# Minibinder design review: SWIM-type domain-containing protein

The target was a SWIM-type domain-containing protein.

Target sequence: MLKITKVANKGLYMNNAFNSSNLDYLTKRYKKEYLKAWNLVNERGVKKYIFVPSGVERWIVKGRKKNYVVLPGIFCQCEDFYISVVIKRKKQTCYHLLAQMIAEETKKYEEIELKDECYSKVLCKLTCTLN

Starting minibinder: GSKKIVDVIIFKRDGEKYALIPDSDDPNKAKEYYYKDGNLRFIKDYNSKGDVMKAIQSNEILALKEVPESELQ

In silico complex, binder last:
Amino acid sequence: MLKITKVANKGLYMNNAFNSSNLDYLTKRYKKEYLKAWNLVNERGVKKYIFVPSGVERWIVKGRKKNYVVLPGIFCQCEDFYISVVIKRKKQTCYHLLAQMIAEETKKYEEIELKDECYSKVLCKLTCTLN
Amino acid sequence: GSKKIVDVIIFKRDGEKYALIPDSDDPNKAKEYYYKDGNLRFIKDYNSKGDVMKAIQSNEILALKEVPESELQ
């Protein structure tokens, strides 16, 4: 119990953003996810939101039922990431996270600038159930 | 090795940081921890995957940390 406070403050075990070699490995190993991710990128399903003046950046990736916040190279809010990557540890990525990595590497994403005051409303709207 | 790795999902709710730790043996179970001023104030037990996914998808995710299980004790 007490060690959890230390973990939350340390940052020692936080995964860092991907690099090009990590992306190359993932696209070769996860061919099904790669195809889905590439289609998603080509359909303009990956967006980068920049909030001003703070400079906070948030990546939003379109899903089947809702949009997901993605921490670049690290995390996706989708169920597949939770079950397959976090719980079962049988995958290292989901196709949304891979799509964000591909989009960032290839620069195929829409960039949207918004005011900081819109932050909470926009993230709630973007991650709520689609349509 | 001798150390099992556990994932800790750090998220923000109402301006405060929380830690969500999945149960390694049951995908429907997780524990949510809140600390204030160095003291544990709250533990919430999750007993359904749906509720866990709601927590993940309804809160601002700040980090995913891989932690040796020994550091959680």

All structures and binding outcomes here came from prediction rather than measurement.

## Contacts near target Ile83, Ile4 and Phe75

The first variant made two mutations, P27E and E60D, in the starting design, which served as the initial template (the best design so far). Binder Pro27, in a loop, grazed target Tyr82, Ile83 and Ile87. Binder Glu60, on the fifth strand, formed a salt bridge with target Arg58 and both hydrogen-bonded to and rested against Tyr119. The modeled complex suggested that the pair greatly loosened binding, and no reliable pose emerged. Replacing a rigid proline with a charge beside hydrophobic residues may have been costly, but this variant could not separate the mutations.

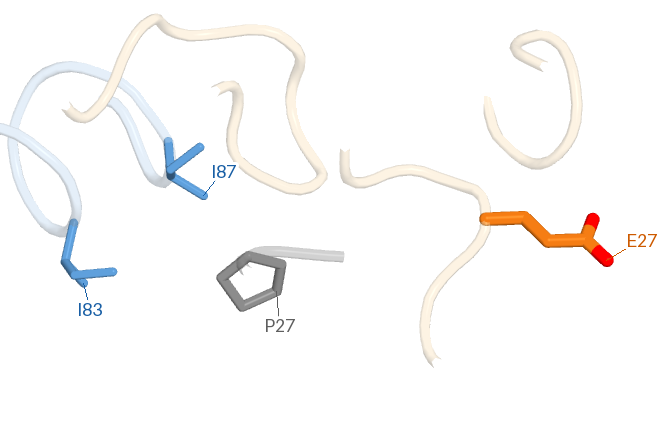
P27E laid onto the earlier pose near target Ile83 and Ile87, with the old side chain gray, the new one orange and target residues blue. The close-ups each come from a single predicted structure, whose polar contacts are dashed; the text counts only contacts that most of the models share.

Y33F removed the hydroxyl from binder Tyr33, a third-strand residue lying against target Ile4. In this variant, the predicted association was far weaker than in the template, with no dependable placement of the binder. The contacts did not explain this, since phenylalanine keeps the ring.

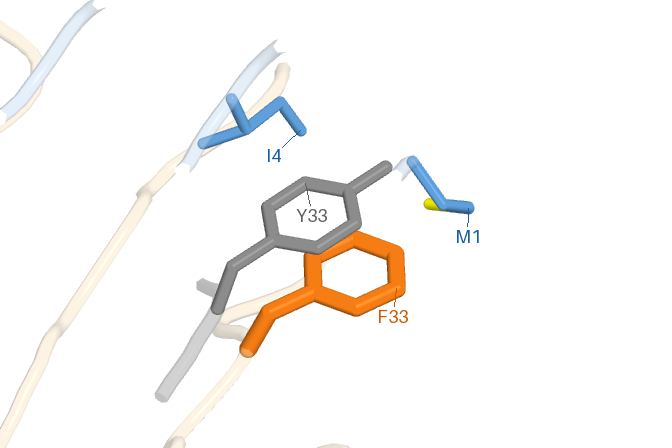
Y33F laid onto the earlier pose, with target Met1 and Ile4.

I61Y replaced binder Ile61, which sat against target Phe75 from the fifth strand. Predicted binding was far weaker than the template's. The binder found no convincing pose, perhaps because a long ring with a polar tip did not fit a space suited to a compact hydrophobic group.

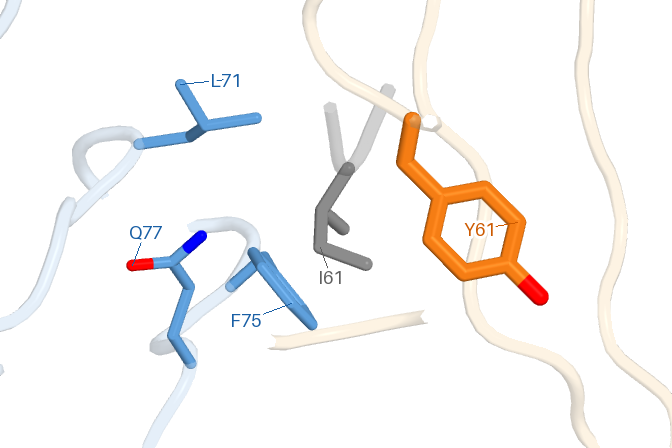
I61Y with target Leu71, Phe75 and Gln77.

## The arginines and the helix around target Tyr82

V6I enlarged binder Val6, on the first strand, which only brushed target Arg89. When it was introduced, predicted binding was essentially unchanged, and the template stayed. Ile6 made no lasting target contact, suggesting that the added carbon had little to reach.

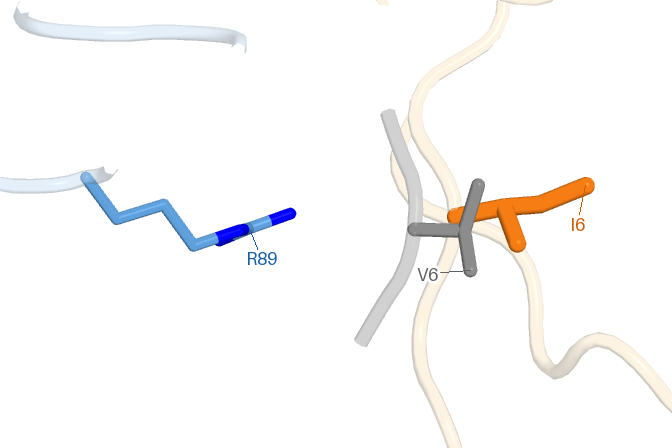
V6I beside target Arg89.

E60R reversed the charge of binder Glu60, the partner of target Arg58 and Tyr119. What it did was sharply reduce predicted binding, leaving no trustworthy pose. An arginine facing Arg58 would probably turn attraction into repulsion.

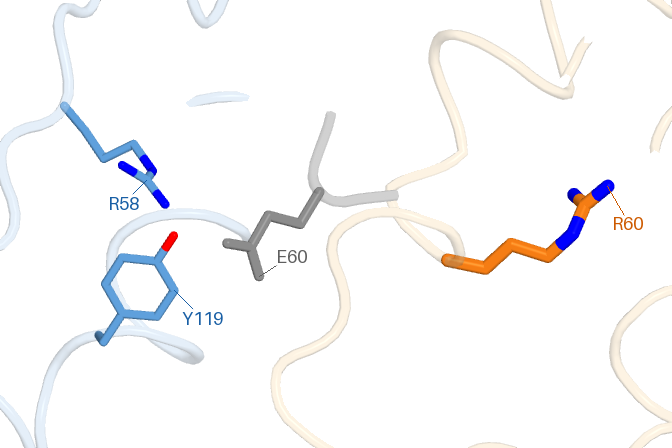
E60R laid onto the earlier pose, with target Arg58 and Tyr119.

D7F replaced binder Asp7, on the first strand, which touched target Val86 and formed a salt bridge with Arg89. The model suggested that it tightened binding, and the variant became the template. Phe7 lay against both Val86 and Arg89. A ring can cover a valine and the long side chain of an arginine, which plausibly outweighed the lost charge pair. Elsewhere, binder Gly38 and Leu40 gained backbone hydrogen bonds with target Ile4 and Leu2, respectively. Binder Tyr33 reached target Leu2, while binder Tyr35 left Ile4.

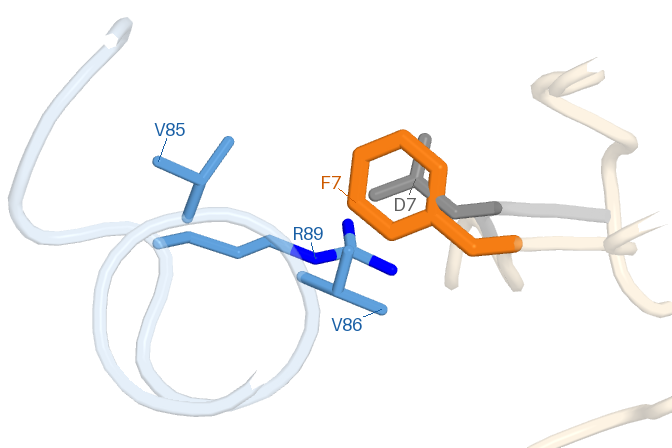
D7F with target Val85, Val86 and Arg89.

K49H changed Lys49 on the binder's helix, which leaned on target Glu79 and Ile83 and formed a salt bridge with Glu79. The modeled interaction was weaker than in the template, so the mutation was dropped. His49 still touched both residues, and binder Ile9 gained contact with target Tyr82, but a hydrogen bond replaced the salt bridge. Histidine is shorter and mostly neutral, which likely made it a poorer partner for the acid.

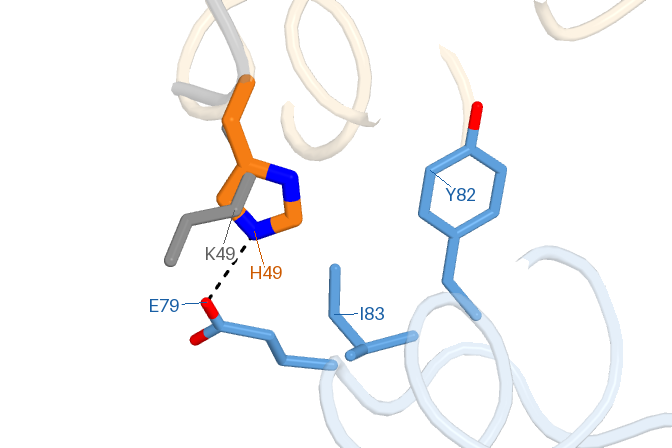
K49H with target Glu79, Tyr82 and Ile83.

K17F and E60D came together. Binder Lys17, on the second strand, had no stable target contact, while binder Glu60 still engaged target Arg58 and Tyr119. Predicted binding was stronger than the template's, and both mutations were carried forward. Phe17 also stayed clear of the target. Asp60 kept the salt bridge and hydrogen bond and nestled against target Tyr119 and Leu123, while binder Pro22 gained contact with target Val86.

The shorter acid may have seated more closely, but neither mutation was tested alone. Its acceptance here pointed to P27E as the likelier problem in the first variant, although the template had since changed.

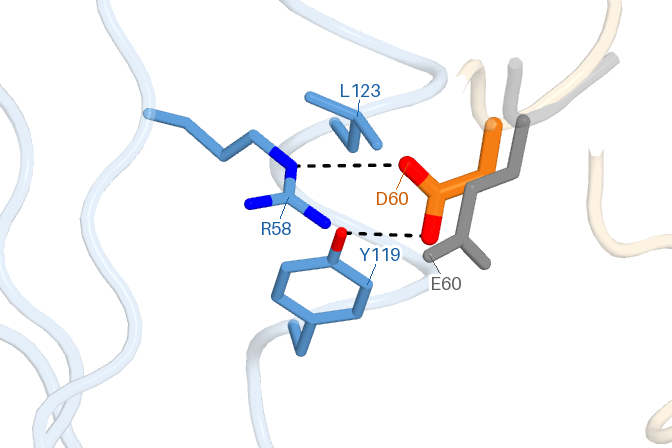
E60D with target Arg58, Tyr119 and Leu123.

M53L altered binder Met53, a helix residue resting on target Glu79 and Tyr82. Introducing it left predicted binding about the same, and it was not kept. Leu53 touched the same residues, so either hydrophobic side chain seemed adequate. Binder Lys49 lost its packing against target Glu79, and binder Asp60 lost contact with target Leu123.

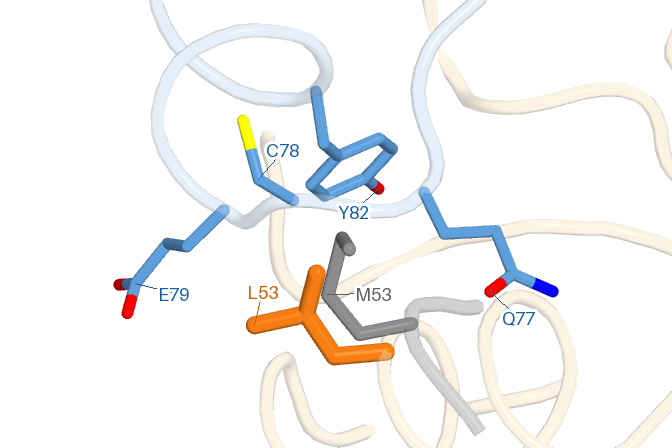
M53L with target Gln77, Cys78, Glu79 and Tyr82.

## The target's N-terminal segment and the aromatic patch

Q73G removed the side chain of the binder's last residue, whose backbone hydrogen-bonded to that of target Lys3. It basically left predicted binding as it was, and the template stayed. Gly73 held no steady contact, suggesting that this terminal bond mattered little.

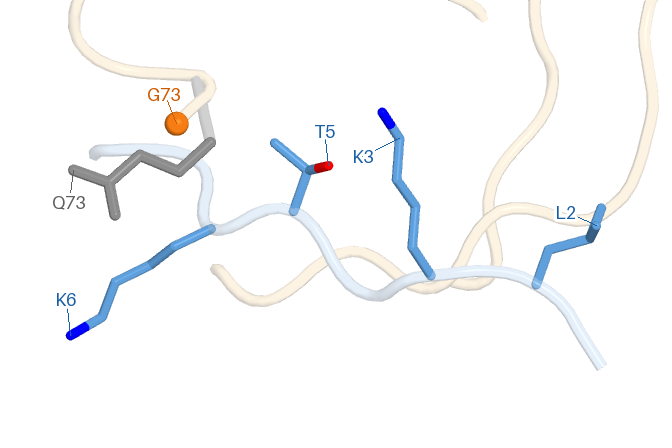
Q73G with target Leu2, Lys3, Thr5 and Lys6.

L72I changed the neighboring binder loop residue, which lay on target Ile4. The modeled complex suggested no real change in binding, and the mutation was set aside. Ile72 lost the contact, but binder Tyr35 returned to Ile4, possibly compensating.

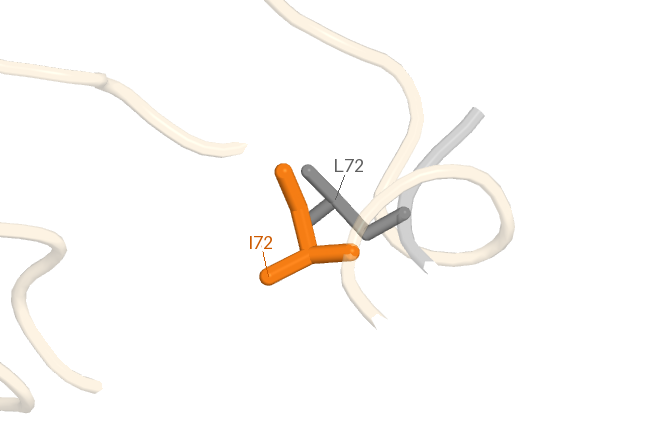
L72I, with the old binder laid onto the new pose and no target residue near enough to draw.

Y33V and V52E were combined. Binder Tyr33 now only skimmed target Leu2, while Val52, on the binder's helix, pressed against target Tyr82. The predicted association was far weaker than in the template, and no credible pose remained. Burying a charge against Tyr82 could have been costly, but Tyr33 had already proved sensitive, so either mutation might have been responsible.

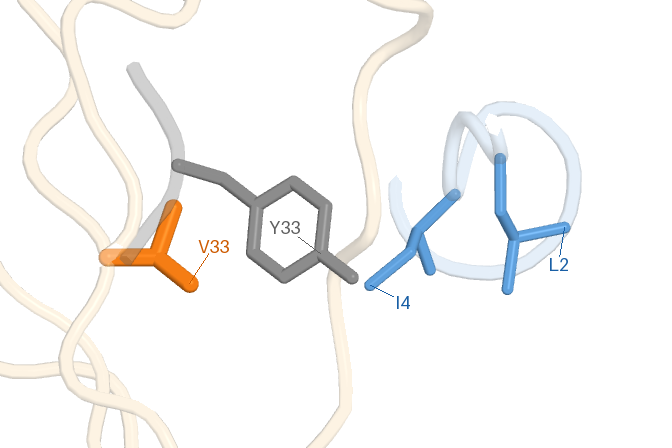
Y33V laid onto the earlier pose, with target Leu2 and Ile4.

Y33W and I61R replaced binder Tyr33, lightly touching target Leu2, and binder Ile61, set against target Phe75. Predicted binding fell far below the template's. The pose shifted, and neither new residue held a target contact. Binder Asp60 lost its salt bridge to target Arg58, binder Phe7 left target Arg89, and binder Leu40 left target Ile4. New contacts from binder Phe17 to target Ala8, and from binder Asn59 to target Leu123 and Thr127, did not compensate. A charge beside Phe75 was a plausible cause, but both positions had been sensitive individually.

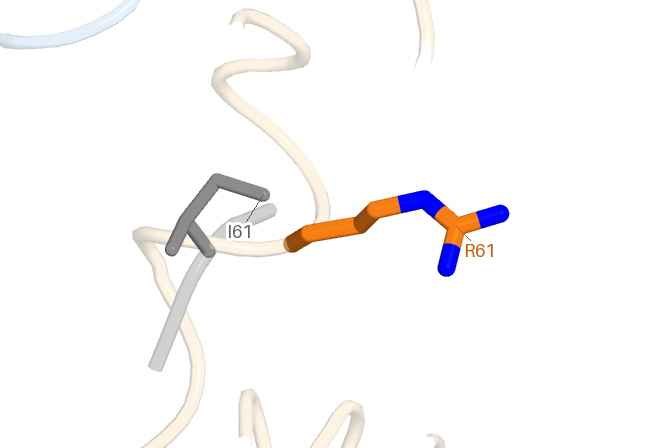
I61R, with the old binder laid onto the new pose and no target residue near enough to draw.

E71K reversed the charge of binder Glu71, a loop residue that grazed target Ile4, Lys6 and Val7. With it introduced, predicted binding was essentially unchanged, and the template was retained. Lys71 brushed target Lys3 and Thr5, probably too loosely for charge to matter.

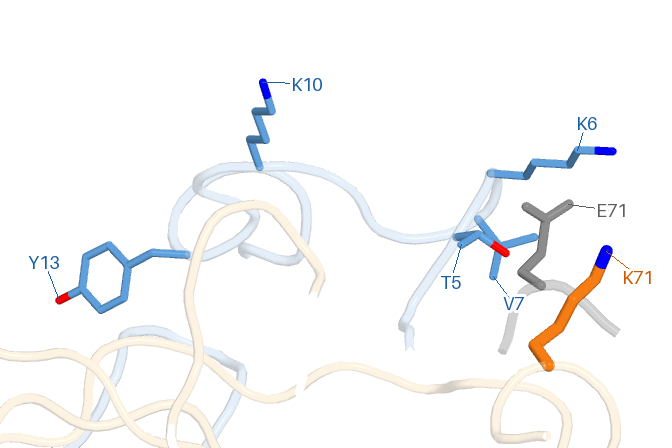
E71K with target Thr5, Lys6, Val7, Lys10 and Tyr13.

I21V shortened binder Ile21, on the second strand, which no longer had a consistent target contact. It left computed binding much as it was and was not adopted. Val21 likewise stayed off the target, which probably explained the tolerance. Binder Glu66 regained a salt bridge to target Arg89 without evident benefit.

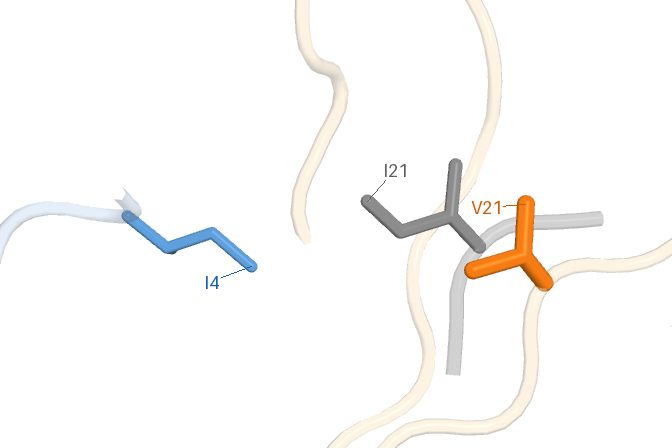
I21V near target Ile4.

## The binder's fifth strand and its surroundings

A63G and K65E changed fifth-strand binder residues that made only glancing contact, Ala63 with target Leu71 and Lys65 with target Leu12. The model suggested that binding did not appreciably change, and neither was kept. Gly63 skimmed target Leu12 and Leu71, and Glu65 skimmed target Ile4, so both seemed peripheral. Binder Ile10 gained contact with target Val7, while binder Pro22 left target Val86.

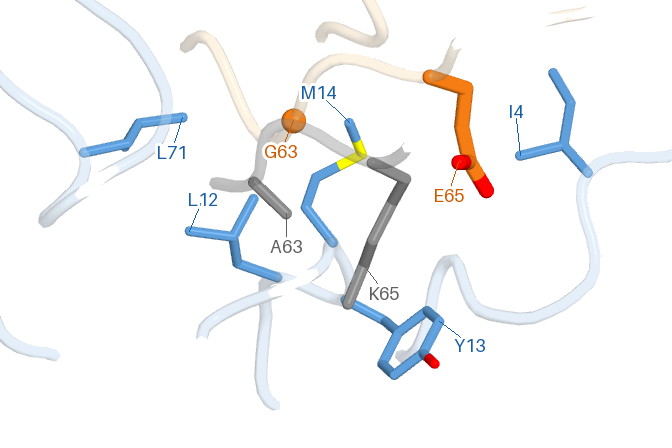
A63G and K65E with target Ile4, Leu12, Tyr13, Met14 and Leu71.

I56V was paired with K65I. Binder Ile56, on the helix, lay against target Phe75, Gln77 and Tyr82, with a backbone hydrogen bond to Gln77, while binder Lys65 grazed target Leu12. The predicted interaction was weaker than in the template, and the pair was dropped. Val56 kept the same partners, and Ile65 settled against target Val7. Among other shifts, binder Pro27 lost its backbone hydrogen bond to target Tyr82, and binder Asp60 left target Leu123. Valine may have filled the space by the aromatic rings less completely, though it was not tested alone.

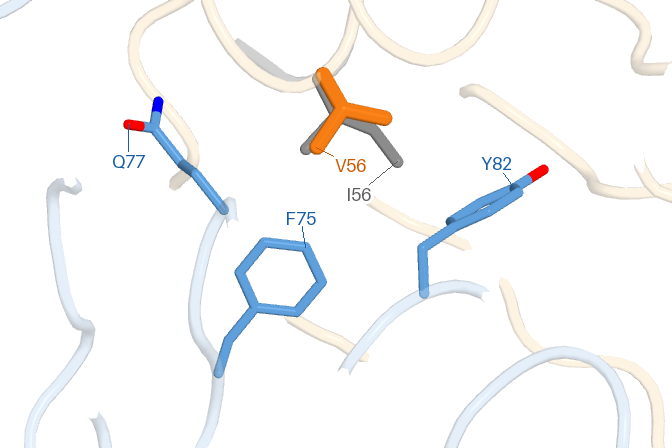
I56V with target Phe75, Gln77 and Tyr82.

E71S removed the charge from binder Glu71, loosely adjacent to target Ile4, Lys6 and Val7. Predicted binding was on par with the template, which stayed. Ser71 just reached target Lys3 and Ile4, again suggesting that this position contributed little.

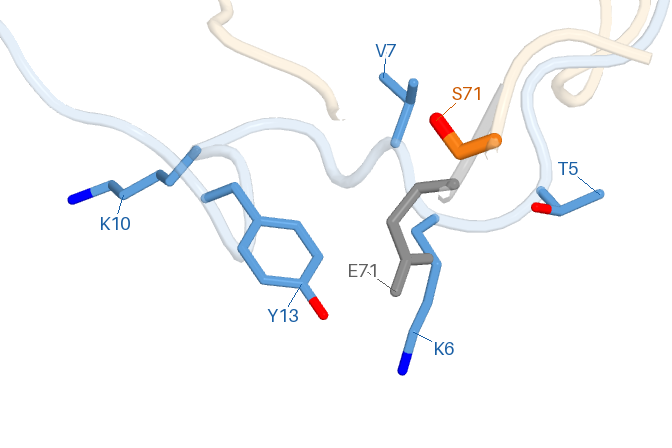
E71S with target Thr5, Lys6, Val7, Lys10 and Tyr13.

I5L was combined with K65I. Binder Ile5, on the first strand, made a backbone hydrogen bond to target Arg89, and binder Lys65 brushed target Leu12. Their introduction left predicted binding about the same, and neither was retained. Leu5 only grazed Arg89, and Ile65 only grazed target Ile4. New contacts from binder Glu66 to target Arg89 and binder Tyr35 to target Ile4 may have offset the lost bond. Tolerance of K65I here made I56V the likelier cause of the earlier weakening.

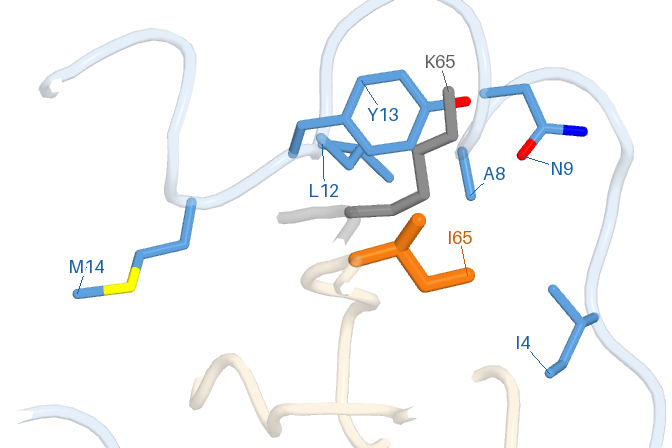
K65I with target Ile4, Ala8, Asn9, Leu12, Tyr13 and Met14.

## What this target wants from a binder

The best design carried D7F, K17F and E60D. It had a confidently modeled interface and was predicted to bind far better than the starting design.

Final minibinder: GSKKIVFVIIFKRDGEFYALIPDSDDPNKAKEYYYKDGNLRFIKDYNSKGDVMKAIQSNDILALKEVPESELQ

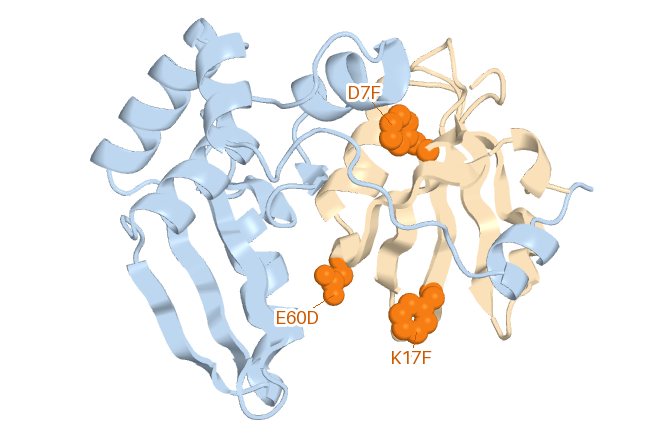
The whole final complex, with the target pale blue, the binder pale orange and side chains that differ from the start as orange spheres.

The predictions favored hydrophobic coverage of target Phe75, Phe81 and Tyr82, supplied by binder Ile9, Pro22, Val52, Met53, Ile56, Ile61 and Leu64. Leucine served equally at position 53, whereas isoleucine remained the safer choice at 56 and 61. Over target Val86 and Arg89, phenylalanine at binder position 7 was preferred to aspartate, the only gain traced to a single mutation.

Around that surface, the models favored lysine at binder position 49, opposite target Glu79, and an acid at 60, opposite target Arg58 and Tyr119. The best design had aspartate there, alongside Phe17, whose contribution was unresolved. Binder positions 6, 21, 63, 65 and 71 to 73 tolerated the substitutions tried, with no predicted gain.

The predictions argued against a positive charge at binder position 60, a bulky or charged residue at 61, and replacing Tyr33, whose sensitivity remained unexplained. Less firmly, because the evidence came from paired mutations, they also discouraged acids at binder positions 27 and 52, beside the hydrophobic face of the target's Tyr82 helix.